Replacements in a nanobody against an SMI1/KNR4 family protein

The binder covers a surface of strands, loops and helices on an SMI1/KNR4 family (SUKH-1) protein from Chitinophagaceae, where aromatic and methionine side chains lie among polar groups. All structures and binding outcomes here are computed, not measured.

Target: MDKLSQIEWEDKILLPQIYKDFYRRCSRSIPAGLVGTDLRNYYPDLNKGAIELLEDDGAEIFLDSNDFVFMMHQGYMFWYFKADGNPDPIVFGYHENRLEPDNMGCFSNFIKEFL

Starting nanobody: QVQLQESGGGLVQAGGSLRLSCAASGSVGKIYNSGWYRQAPGKQREFVAISFGLRIYYAGSVKGRFTISRDNAKNTVYLQMNSLEPEDTAVYYCNVVMNNEEYWGQGTQVTVSA

Predicted structure:
Amino acid sequence: MDKLSQIEWEDKILLPQIYKDFYRRCSRSIPAGLVGTDLRNYYPDLNKGAIELLEDDGAEIFLDSNDFVFMMHQGYMFWYFKADGNPDPIVFGYHENRLEPDNMGCFSNFIKEFL
Amino acid sequence: QVQLQESGGGLVQAGGSLRLSCAASGSVGKIYNSGWYRQAPGKQREFVAISFGLRIYYAGSVKGRFTISRDNAKNTVYLQMNSLEPEDTAVYYCNVVMNNEEYWGQGTQVTVSA
Repeated sequence: MDKLSQIEWEDKILLPQIYKDFYRRCSRSIPAGLVGTDLRNYYPDLNKGAIELLEDDGAEIFLDSNDFVFMMHQGYMFWYFKADGNPDPIVFGYHENRLEPDNMGCFSNFIKEFL
Repeated sequence: QVQLQESGGGLVQAGGSLRLSCAASGSVGKIYNSGWYRQAPGKQREFVAISFGLRIYYAGSVKGRFTISRDNAKNTVYLQMNSLEPEDTAVYYCNVVMNNEEYWGQGTQVTVSA
């Protein structure tokens, strides 16, 4: 049973191949720059955590069913992309009390910061 | 194996400045990520400044007044705090990722008097 396929089925989304490659890379070993972060490899439901942070902040940001949270940092920050068929989606970041997301660039460029 | 030692805290009047240092010793390696957090009495810990990947994040309450920086040759992380306000009074903790582990300092008190 492939964990990625289970995520796609349970969340009713199709994940881009570049994210799947990143997920598998992290399953082999966590890059040093990502030590201490929450990844889907070990925390299967990050969307719930992100929604809780947004609610606690009173943010008017809505994560819909296509918004896929792939990383969180200590409950203060999260990063997501829209799983809408784009093979290299834009990453959005949010941190506590920011009240709006930041455009972090495309996934391929964003993850190079940690690899 | 790695110990973090914070210094530079203390008592300062409102409007003043302090520079916190967080020096790593022992089996030190490359610093991959670092941050400063604070906790005031009776409050939850909050982030102050985080260097994560190639980006730096500041809490809204300190943005423009505080600056995180790093000296890799000294394995030391800094927090420059300017225009201090009484609301900045807290114990400040540094956090560093190195050697595939996360390390925390013991904390240093910053007290800002009116």

Numbering is sequential along each chain, not by an antibody scheme. Each mutant is made from the working design, the best so far, and compared with it. Replacements are always in the binder.

1. Is N33Q+I50L+L54N+N100R affinity-enhancing, affinity-reducing or neutral? Prediction: affinity-enhancing. In CDR1, the longer Q33 keeps a hydrogen bond to the target's G33 backbone and adds others to the V35 backbone and H73. In CDR2, L50 touches target H73 as well as M77, while N54 meets E113 as leucine did. In CDR3, R100 bonds to the target's I30 backbone and rests on V35, which asparagine only grazed. Greater reach probably helps, though no replacement is tested alone. This becomes the working design.

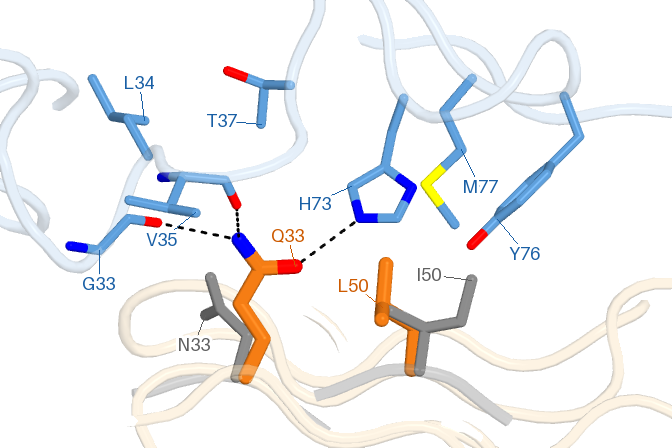
N33Q+I50L near target G33, V35, H73 and M77, with old side chains gray, new ones orange and target residues blue. In every panel, a dashed line is a polar contact in that particular model; the text follows the consensus of the predictions, so the two can differ.

2. Does N54Y+R55E+Y57S+N95H improve binding over the working design? Prediction: no, binding declines sharply. The mutant has no reliable docked position. Binder R55 had formed a salt bridge with target E113, and Y57 had lain against M77 and M104. Glutamate would put like charges together and serine would remove the ring, both plausible causes.

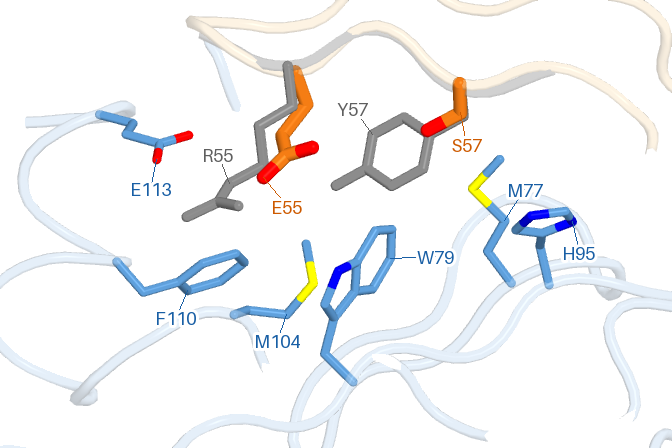
R55E+Y57S, laid onto the earlier design's pose, near target M77, M104 and E113.

3. How does Y32H+Q33N+N54L bind compared with the working design? Prediction: more weakly. Binder H32 and L54 keep their predecessors' contacts, but N33 loses the bonds to target V35 and H73. Asparagine carries the same amide as glutamine on a chain one carbon shorter, so lost reach is the likeliest explanation.

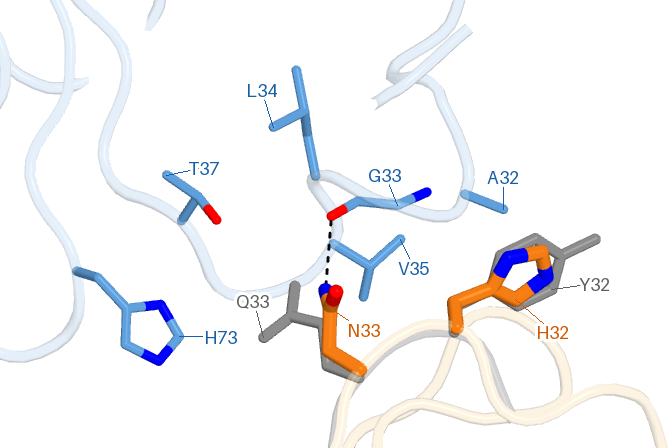
Q33N+Y32H near target A32, G33, V35 and H73.

4. Does Q33N+N54G+R100N make the binder less effective? Prediction: yes, less effective. Binder N33 again bonds only to target G33, G54 scarcely meets E113, and N100 gives up the bond to the I30 backbone. New contacts from the framework apparently fail to offset these losses in all three CDRs.

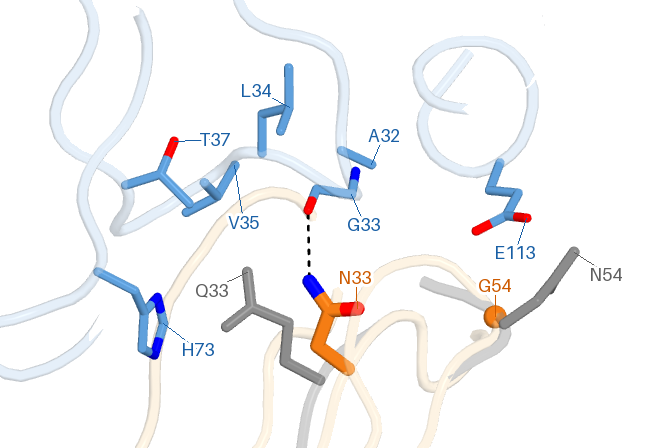
Q33N+N54G near target G33, V35, H73 and E113.

5. Does S34A+N95Y+E101G reduce the binder's hold? Prediction: no, the hold becomes firmer. In CDR3, N95 only brushed target Q74, whereas Y95 sets its ring against H73, which binder Q33, L50 and F52 also touch. Binder position 34 still has no lasting contact, and 101 still just skims target V35. The added ring is the most visible, though unproven, explanation. All three replacements carry forward.

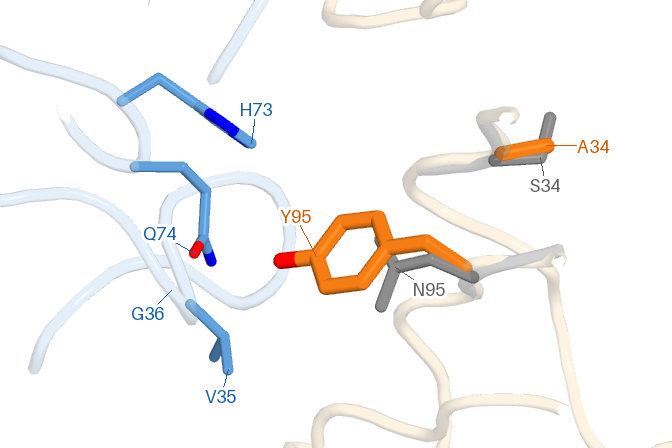
N95Y+S34A near target V35, G36, H73 and Q74.

6. What is F52R+N54H+R100V likely to do to binding? Prediction: greatly diminish it. No dependable pose emerges. Binder F52, in CDR2, had nestled among target L34, T37, M71, H73, W79 and F114, a largely nonpolar pocket that should suit a charged arginine poorly. Valine at binder position 100 also lacks the side-chain donor that bonded to target I30.

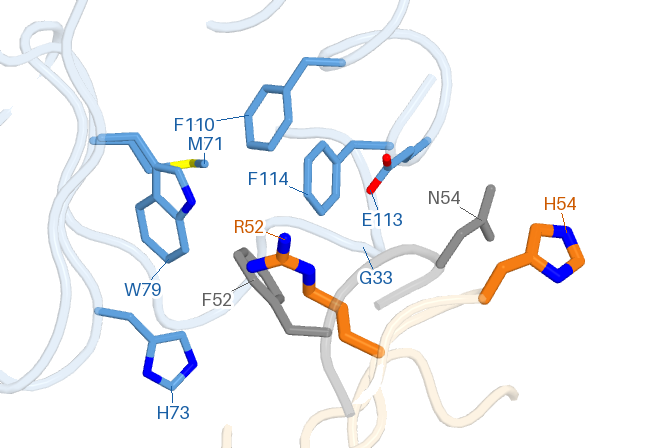
F52R+N54H, laid onto the earlier design's pose, near target M71, W79, E113 and F114.

7. Is L50D+F52V+R100P affinity-enhancing, affinity-reducing or neutral? Prediction: strongly affinity-reducing. The binder cannot be placed with confidence. Aspartate would bring a charge where leucine met target H73 and M77, valine would probably underfill the phenylalanine's pocket, and proline cannot supply arginine's bond to target I30.

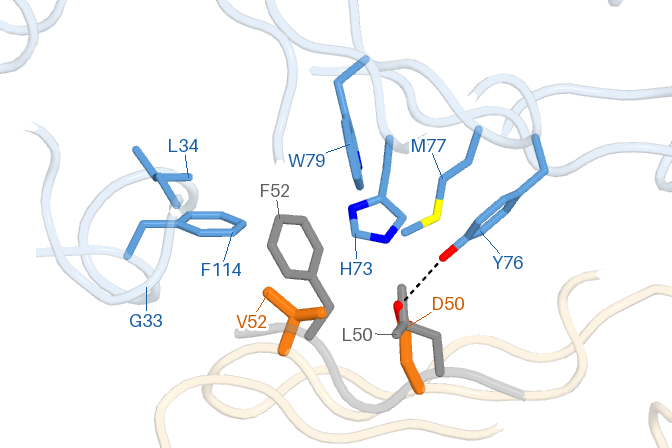
F52V+L50D near target H73, M77, W79 and F114.

8. Does L50P+Y57F+Y95D improve binding over the working design? Prediction: no, binding declines steeply. Again the pose is uncertain, this time with binder F52 intact. Y57F removes only a hydroxyl, but proline may distort CDR2, and aspartate takes away the ring beside target H73. Those two are the stronger suspects.

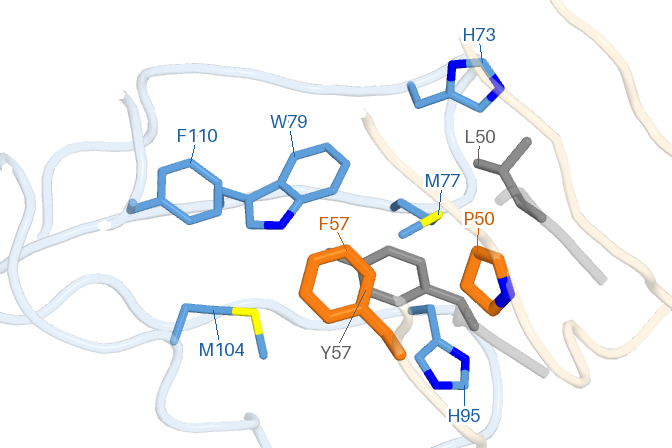
Y57F+L50P near target H73, M77, W79 and M104.

9. How does F52N+V97K+G101V bind compared with the working design? Prediction: far more weakly. No trustworthy arrangement appears. A small amide replaces the ring in the target's pocket, and a charged lysine replaces the CDR3 valine that leaned on target V35. Both probably sacrifice nonpolar packing.

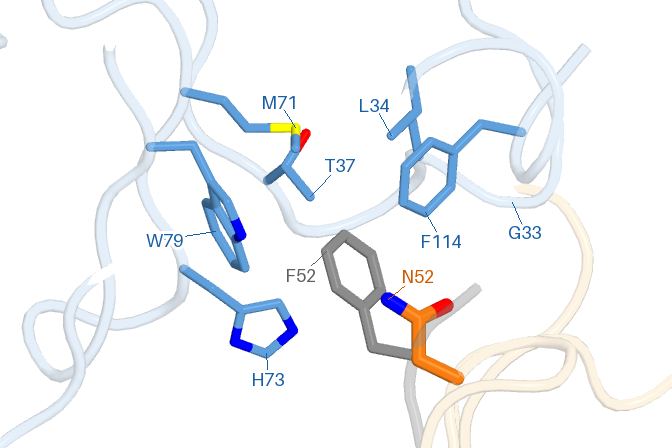
F52N, laid onto the earlier design's pose, near target L34, M71, W79 and F114.

10. Does F52L+Y95R+R100S make the binder less effective? Prediction: yes, much less effective. Binder L52 reaches only W79 and F114 of the target's pocket, suggesting that hydrophobicity without the ring's size and shape is insufficient. Binder R95 trades packing on target H73 for a bond to the V35 backbone, S100 makes no lasting contact, and Q33 loses its bond to H73.

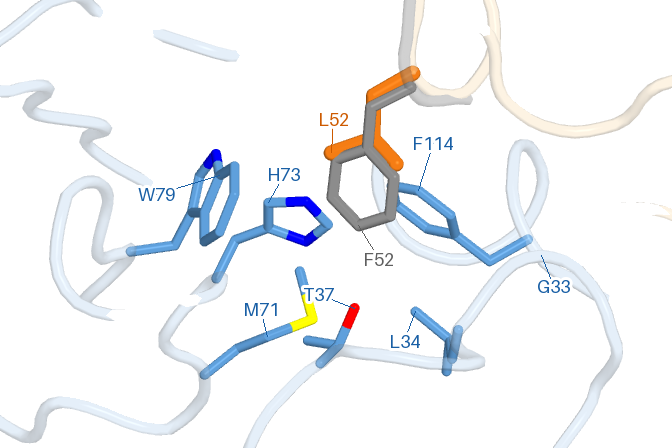
F52L near target M71, H73, W79 and F114.

11. Does Y32F+Y58G+G101V reduce the binder's hold? Prediction: no, the hold is about the same. Binder F32 covers target A32 and G33 as tyrosine did, so the hydroxyl seems dispensable. The backbone of binder G58 gains a bond to target H95, while V101 remains marginal to the interface. The working design stays.

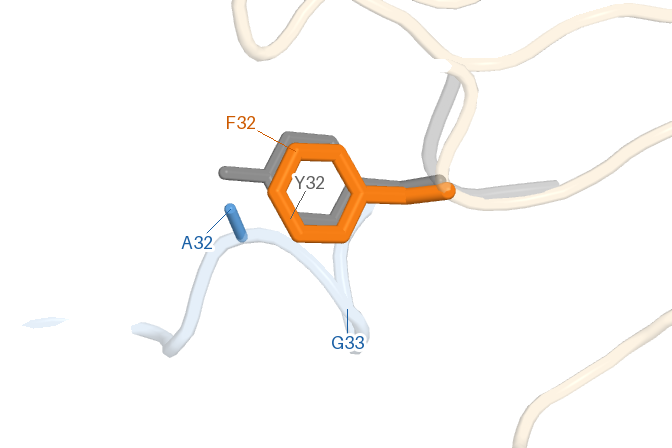
Y32F beside target A32 and G33.

12. What is V28T+M98I+N99D likely to do to binding? Prediction: enhance it. None of these positions, one in CDR1 and two in CDR3, touches the target steadily before or after, so contacts do not explain the gain. An effect on loop shape is conceivable. This becomes the working design.

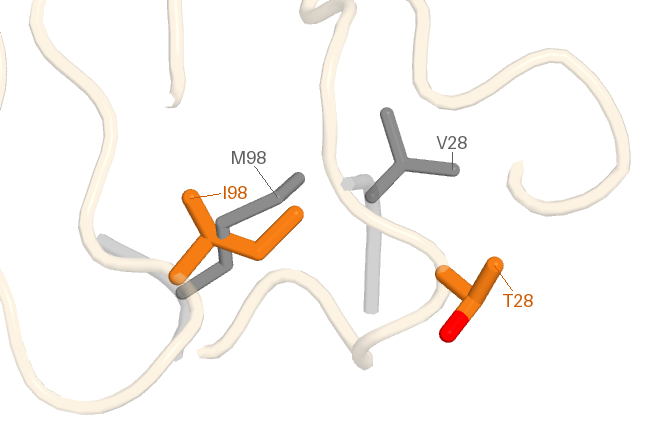
V28T+M98I, with no target residue close enough to be drawn.

13. Is L50S+F52L+G101K affinity-enhancing, affinity-reducing or neutral? Prediction: strongly affinity-reducing. The mutant finds no convincing pose. Shrinking both CDR2 side chains probably leaves gaps over target H73 and M77 and in the adjoining pocket. Lysine's part is unclear, since binder position 101 had hardly any contact.

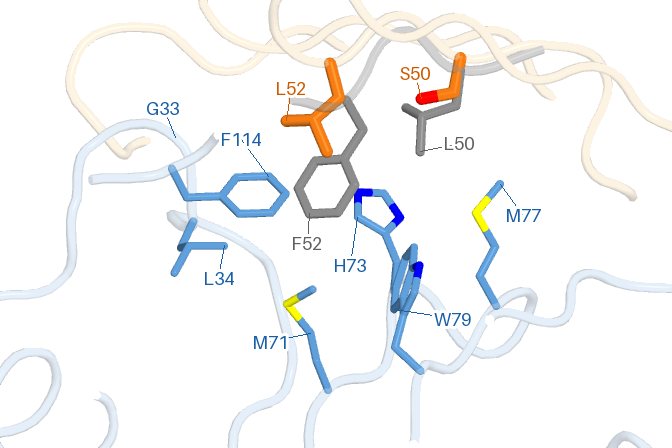
F52L+L50S, laid onto the earlier design's pose, near target H73, M77, W79 and F114.

14. Does F52M+A59Y+Y95V+G101S improve binding over the working design? Prediction: no, binding falls greatly. Its placement is unresolved. Flexible methionine may be a poor substitute for a flat ring in the pocket, and valine removes a second ring from target H73. Binder positions 59 and 101 had been peripheral.

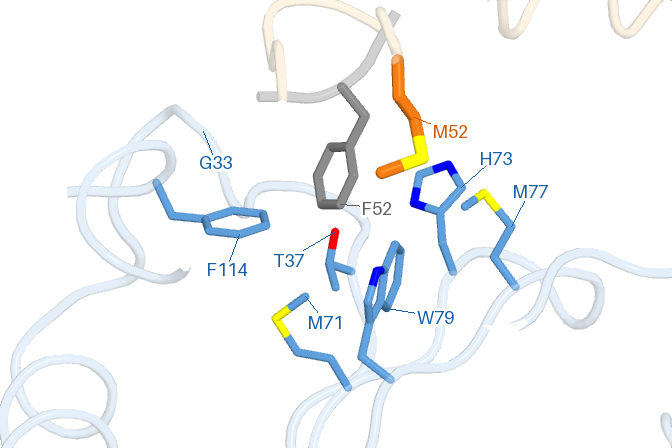
F52M near target M71, H73, W79 and F114.

15. How does L50I+I98A+R100N+G101E bind compared with the working design? Prediction: far more weakly. Binder I50 only grazes target H73 and M77, and framework F47 loses its packing on target M77 and H95. Binder N100 drops the bond to target I30, while positions 98 and 101 still make little or no contact. Isoleucine branches nearer the backbone than leucine and may fit less well here, though the blame cannot be divided.

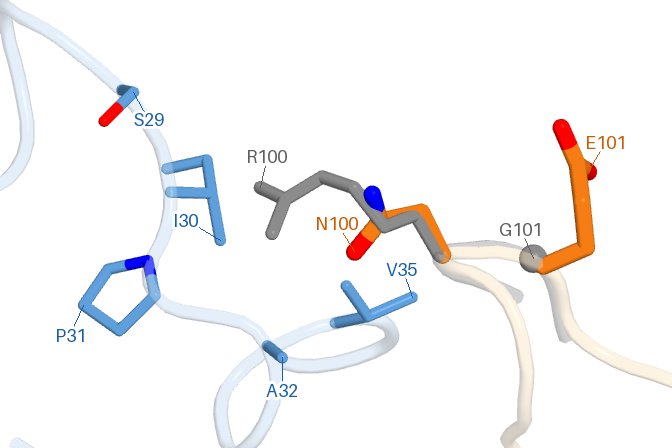
R100N+G101E near target I30, A32 and V35.

16. Does Y32I+G53A+N54D make the binder less effective? Prediction: yes, less effective. Binder I32 largely loses the ring's contact with target A32 and G33. Binder D54 loses the backbone bond to target E113, whose negative charge may repel it. Although binder A53 gains packing on target E113 and F114, its neighbor F52 loses touch with L34.

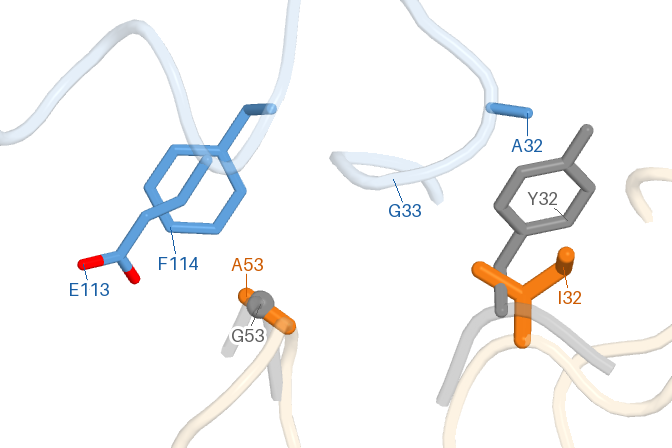
Y32I+G53A near target A32, G33, E113 and F114.

The best design is mutant 12, which also carries the replacements of mutants 1 and 5. It is predicted to bind far better than the start, with a confidently modelled interface.

Final nanobody: QVQLQESGGGLVQAGGSLRLSCAASGSTGKIYQAGWYRQAPGKQREFVALSFGNRIYYAGSVKGRFTISRDNAKNTVYLQMNSLEPEDTAVYYCYVVIDRGEYWGQGTQVTVSA

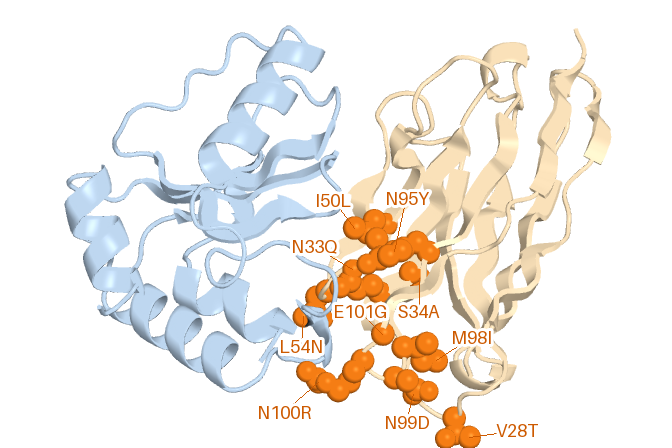
The final complex, with the target pale blue, the binder pale orange and side chains that differ from the start shown as orange spheres.

The predictions favor a nonpolar core built on binder F52 in the pocket lined by target M71, W79 and F114. Every mutant lacking that ring fares far worse, although each has other replacements too. Around it, they favor binder L50 and Y95 against target H73, Y57 over M77 and M104, and a ring at position 32 over target A32 and G33. Framework Y37 and F47 cover target Y76, and binder V97 meets target V35.

For polar contacts, the predictions favor long side chains: binder Q33 reaching the target's G33 and V35 backbone and H73, R100 reaching the I30 backbone, and R55 pairing with E113. They argue against smaller or charged residues at binder positions 50 and 52, shorter ones at 33 and 100, and acidic ones facing target E113. Since replacements always come in groups, these preferences remain inferences.